The binder covers a largely helical patch on a rhodanese domain-containing protein from Bacillota. Isoleucine, proline, leucine and phenylalanine side chains make part of this surface nonpolar, while lysine, serine, histidine and glutamine offer polar groups nearby.

Target sequence, possibly one domain of the protein: MILTYINSGDFMYDDILQHIHNPQTLIIDLRDEFSFRQLHLKNAINIPGDDLKSQIPYLPHDKLLYFICDTGKTAKKMAEQCQQLGFQCQYFPHSFQSLLILKNEQYF

Starting minibinder, 91 residues: HLSESQKETVNLALDGLEMMAKALAKMMVSGEARERIKAALETLEEYKKDVEDKGLRERYKEALRQLIKAIKADGFDTTFAEGLLNFLSSL

The binder's helices 1 and 4 meet the target along Lys53 to His61 and Gln81 to Phe87. Each step makes one mutation in the parent sequence, the best design so far, and is judged against it. All structures and binding effects here come from computation, not from experiment.

## Step 1: T79W

Binder Thr79, on helix 4, rests against target His61. What does tryptophan do in its place? T79W is predicted to weaken binding greatly. No reliable pose emerges, so it is only an inference that the large ring lacks room.

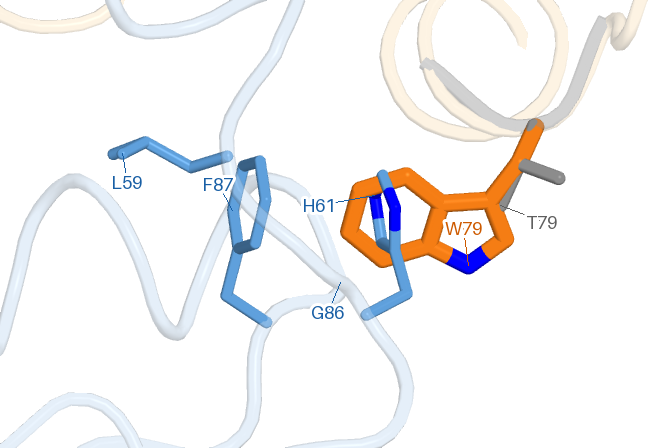
T79W overlaid on the parent's pose near target His61 and Phe87, with the old side chain gray, the new one orange and target residues blue. Each close-up shows one of several predicted models, with close polar atoms joined by dashes; some don't hold up in repeat predictions, and the text doesn't count them.

## Step 2: F80N

How does asparagine compare with binder Phe80, which lies against target Ile56, Pro57 and Phe87? F80N ranks far worse, and the binder cannot be placed with confidence. A small polar amide is probably a poor substitute for a ring covering this nonpolar surface.

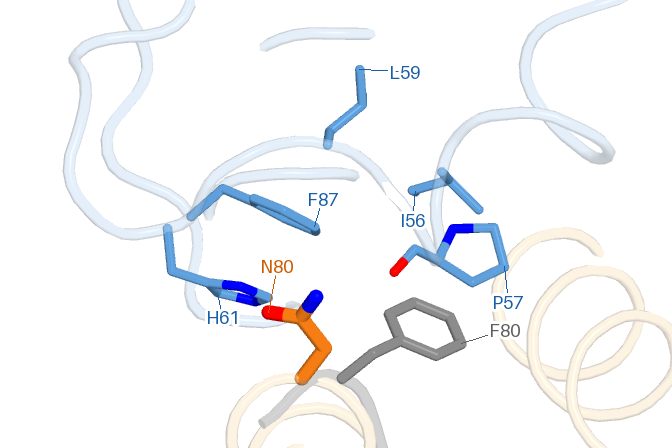
F80N overlaid on the parent's pose, with target Ile56, Pro57 and Phe87.

## Step 3: T9V

On helix 1, binder Thr9 contacts target Gln81, Gln84 and Leu85 and hydrogen-bonds to Gln84. What follows from T9V? The predicted loss is large, with no dependable pose. Valine has nearly threonine's shape, which points to the missing hydroxyl as the cause.

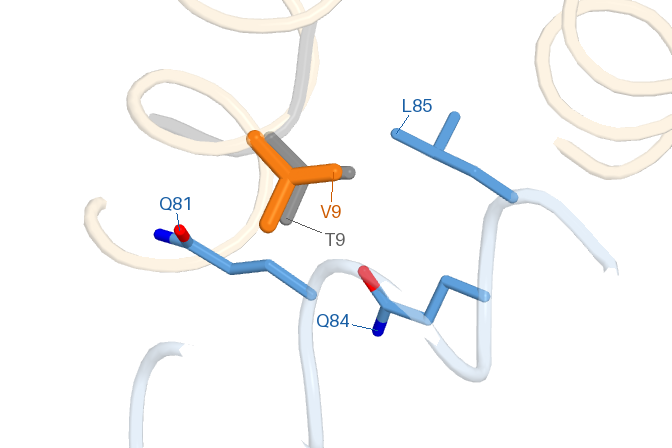
T9V overlaid on the parent's pose, with target Gln81, Gln84 and Leu85.

## Step 4: E8F

Binder Glu8 only grazes target Lys77 and Gln81. How does phenylalanine fare there? With E8F, the modelled interface deteriorates sharply. The ring settles against both residues, but binder Leu12 loses its contact with Gln81. A bulky nonpolar group may suit this polar edge poorly.

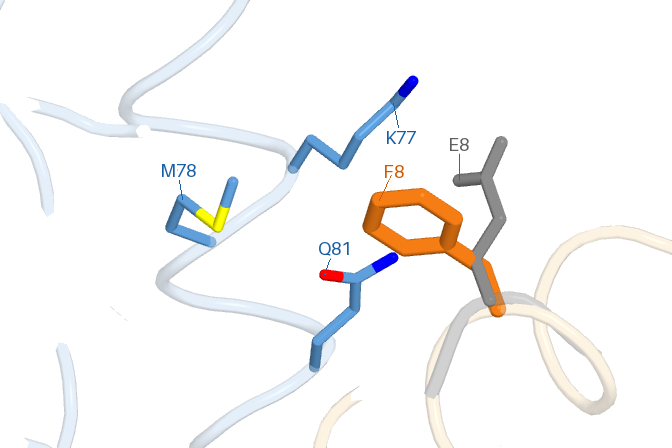
E8F beside target Lys77, Met78 and Gln81.

## Step 5: G83I

What happens when binder Gly83, just brushing target Leu85 from helix 4, becomes isoleucine? G83I is predicted to diminish binding severely and leaves the pose uncertain. The branched side chain may keep the helix from approaching the target.

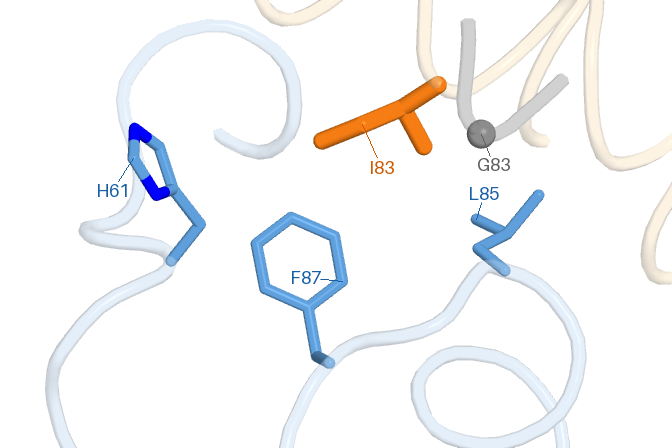
G83I with target His61, Leu85 and Phe87.

## Step 6: D50N

Binder Asp50 sits in a loop with no lasting target contact. Does removing its charge matter? D50N ranks about the same and is not kept. Asn50 also makes no stable contact, although elsewhere binder Glu8 gains a hydrogen bond to target Gln81.

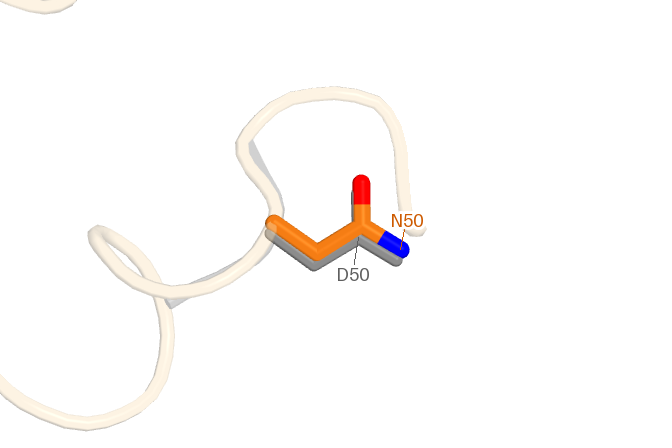
D50N, with no target residue near enough to draw.

## Step 7: M19T

Binder Met19, on helix 1, leans on target Ser54. What does threonine change? M19T is predicted to strengthen binding and joins the parent sequence. Thr19 still touches Ser54, while binder Glu8 gains a hydrogen bond to target Gln81 and the backbones of binder Gly16 and target Lys53 become hydrogen-bonded. The shorter side chain may let the helix seat more closely.

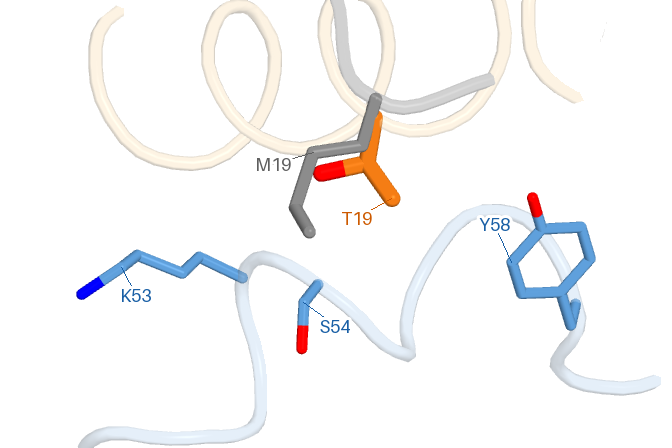
M19T near target Lys53, Ser54 and Tyr58.

## Step 8: T9I

How does isoleucine serve in place of binder Thr9, the hydrogen-bond partner of target Gln84? T9I ranks far below the parent sequence and yields no trustworthy pose. Extra nonpolar bulk apparently cannot make up for the hydroxyl.

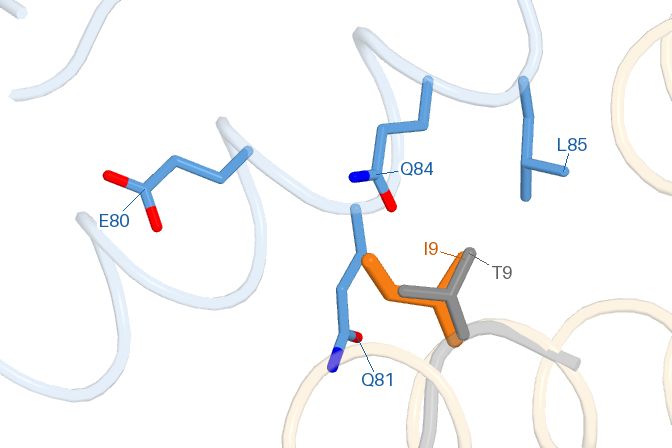
T9I overlaid on the parent's pose, near target Gln81, Gln84 and Leu85.

## Step 9: G16A

Binder Gly16 shares a backbone hydrogen bond with target Lys53. What does adding a methyl group do? G16A brings a predicted loss. Ala16 touches target Pro57, but the backbone bond disappears, as does the bond from binder Glu8 to target Gln81. New salt bridges, from binder Glu8 to target Lys77 and binder Asp15 to target Lys53, do not compensate. The methyl probably nudges the helix out of position.

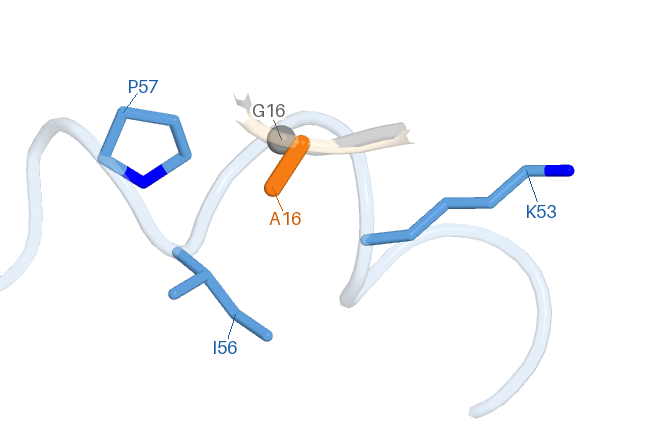
G16A with target Lys53, Ile56 and Pro57.

## Step 10: L12Y

Binder Leu12 nestles among target Lys53, Ile56 and Gln81. How does tyrosine compare? L12Y is predicted to weaken binding greatly. Tyr12 keeps Lys53, trades Ile56 and Gln81 for target Leu52 and Met78, and hydrogen-bonds to the backbone of target Gly49. Binder Asp15 also gains a salt bridge to Lys53. Leucine's fit seems to matter more than these additions.

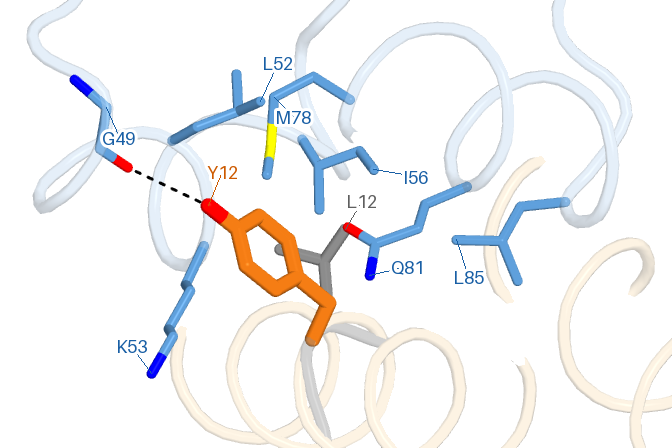
L12Y among target Gly49, Leu52, Lys53, Ile56 and Met78.

## Step 11: E8L

What if leucine replaces binder Glu8, now hydrogen-bonded to target Gln81? E8L ranks far worse, without a reliable pose. Leucine cannot form that bond, and the result, together with E8F, suggests that this position needs polarity or charge.

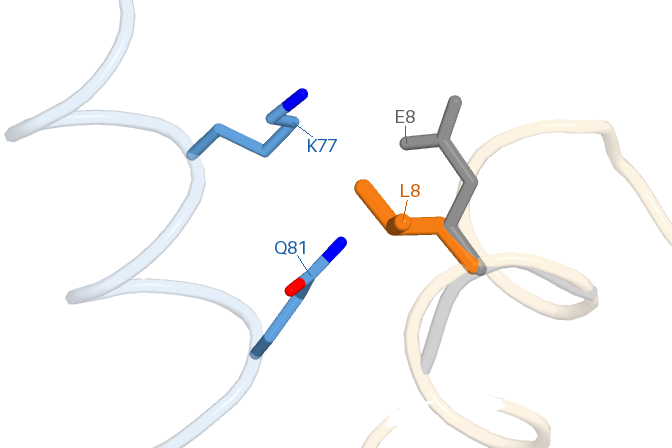
E8L overlaid on the parent's pose, with target Lys77 and Gln81.

## Step 12: A13Q

Binder Ala13, on helix 1, sits against target Leu85. How does glutamine fare? A13Q gives a large predicted loss, and the binder's placement becomes uncertain. A long polar side chain is likely crowded beside this leucine.

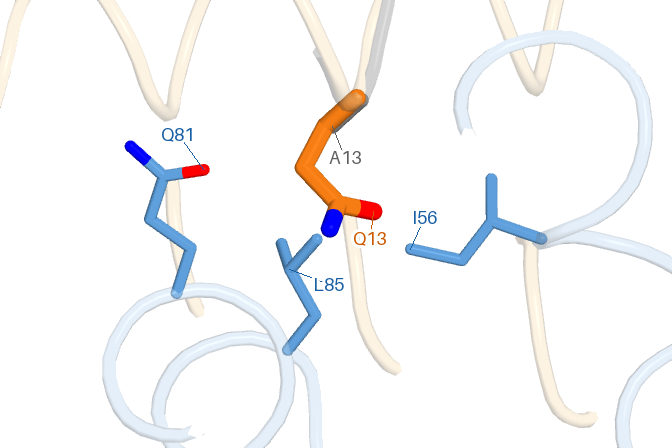
A13Q overlaid on the parent's pose, with target Ile56, Gln81 and Leu85.

## Step 13: S5Q

Early in helix 1, binder Ser5 scarcely reaches target Gln81. What does the longer glutamine do? S5Q leaves predicted binding essentially unchanged and is not carried forward. Gln5 hydrogen-bonds to target Glu80, perhaps in a spot where water serves equally well.

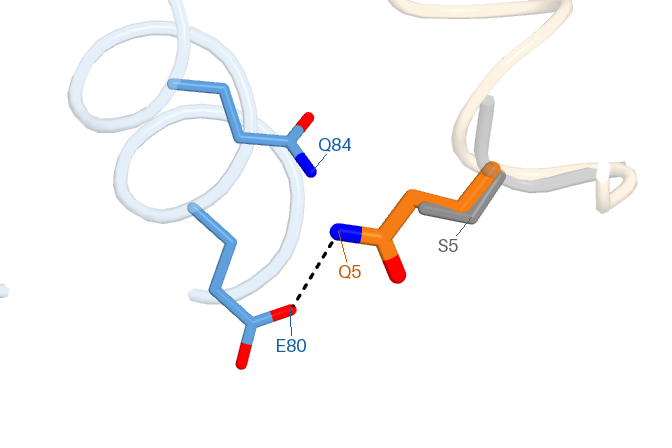
S5Q near target Glu80 and Gln84.

## Step 14: T9L

Binder Thr9 still sits among target Gln81, Gln84 and Leu85. What is the effect of leucine? T9L is predicted to diminish binding sharply, with no convincing pose. Valine, isoleucine and leucine differ in shape but all lack a hydroxyl, which supports a role for the hydrogen bond to Gln84.

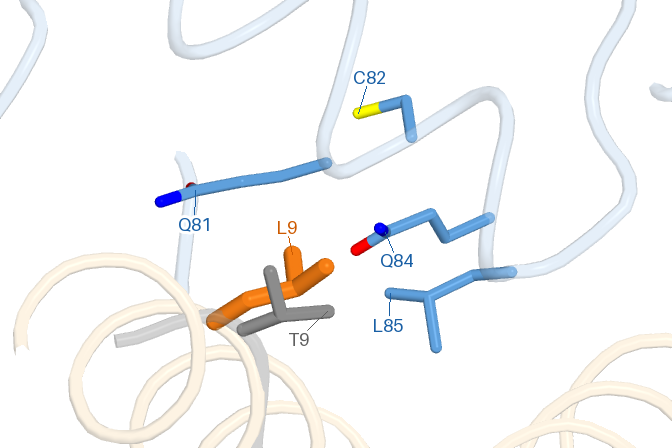
T9L overlaid on the parent's pose, beside target Gln81, Gln84 and Leu85.

## Step 15: L67F

Binder Leu67, on helix 3, has no persistent contact with the target. Does phenylalanine make a difference? L67F ranks better and enters the parent sequence. Phe67 makes no stable target contact either, so the contacts do not explain the predicted gain. Altered packing within the binder is one possibility.

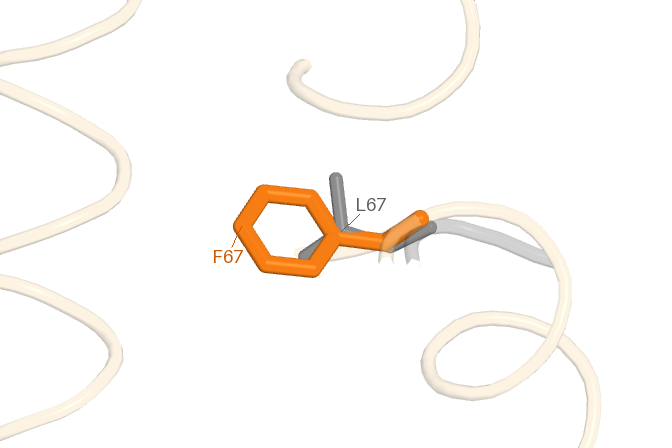
L67F, with no target residue close enough to show.

## Step 16: A13G

What happens when binder Ala13 gives up the methyl group that touches target Leu85? With A13G the modelled interface improves, and the mutation is kept. Gly13 only skims Leu85, but binder Leu12 now rests against it. Considered alongside A13Q, this suggests that less bulk here lets the neighboring leucine fit better.

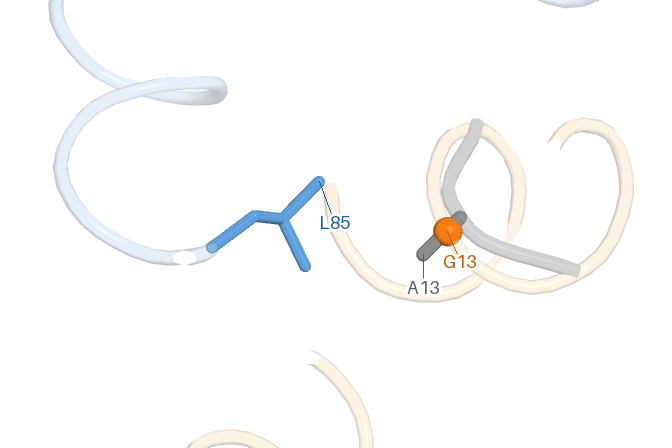
A13G beside target Leu85.

## Step 17: D15Y

Binder Asp15 lies against target Lys53. How does an aromatic ring compare? D15Y ranks about level with the parent sequence, which stays as it is. Tyr15 touches both Lys53 and target Ser54, so the position appears tolerant, with little to gain from added contact.

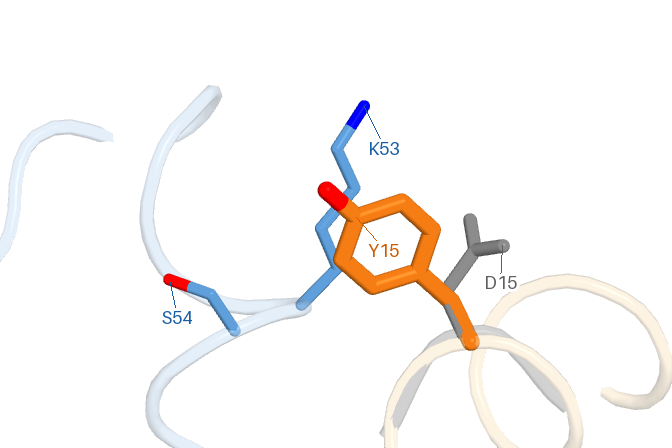
D15Y with target Lys53 and Ser54.

## Step 18: F87N

The binder's own Phe87, on helix 4, covers target Gln84 and Leu85. What does asparagine do there? F87N is predicted to weaken binding. Asn87 retains Leu85 but loses Gln84, probably because the small amide cannot span the same surface.

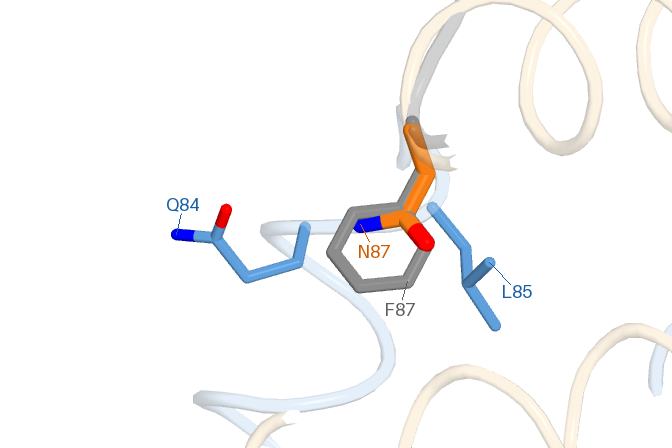
Binder mutation F87N beside target Gln84 and Leu85.

## What the target wants

The best design carries M19T+L67F+A13G and ranks far better than the start.

Its sequence: HLSESQKETVNLGLDGLETMAKALAKMMVSGEARERIKAALETLEEYKKDVEDKGLRERYKEALRQFIKAIKADGFDTTFAEGLLNFLSSL

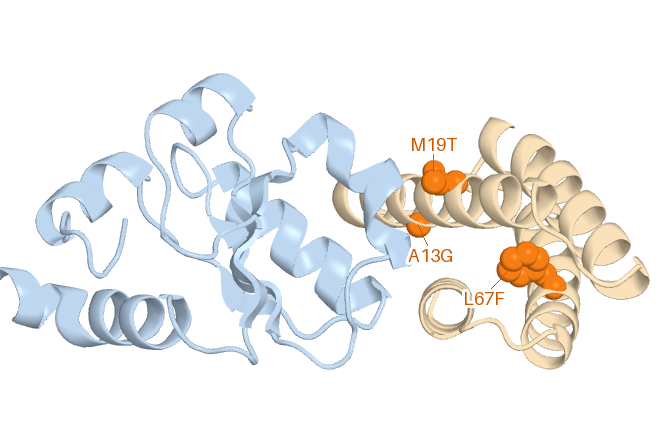
The final complex, with the target pale blue, the binder pale orange and side chains that differ from the start as orange spheres.

On binder helix 1, the predictions favor Glu8 and Thr9 for hydrogen bonds to target Gln81 and Gln84, and Leu12 for packing against target Lys53, Ile56 and Leu85. They prefer glycine at binder positions 13 and 16, and threonine over methionine at 19. Binder Met20 contacts target Pro57, though no alternative is tested.

On binder helix 4, they favor a modest Thr79 beside target His61, room at Gly83, and aromatic rings at 80 and 87, with Phe80 covering target Ile56, Pro57 and Phe87.

They disfavor nonpolar replacements at binder positions 8 and 9, added bulk at 12, 13, 16, 79 and 83, and small polar substitutes for the two interface phenylalanines. In these models, a close fit that preserves the existing hydrogen bonds counts for more than extra contacts.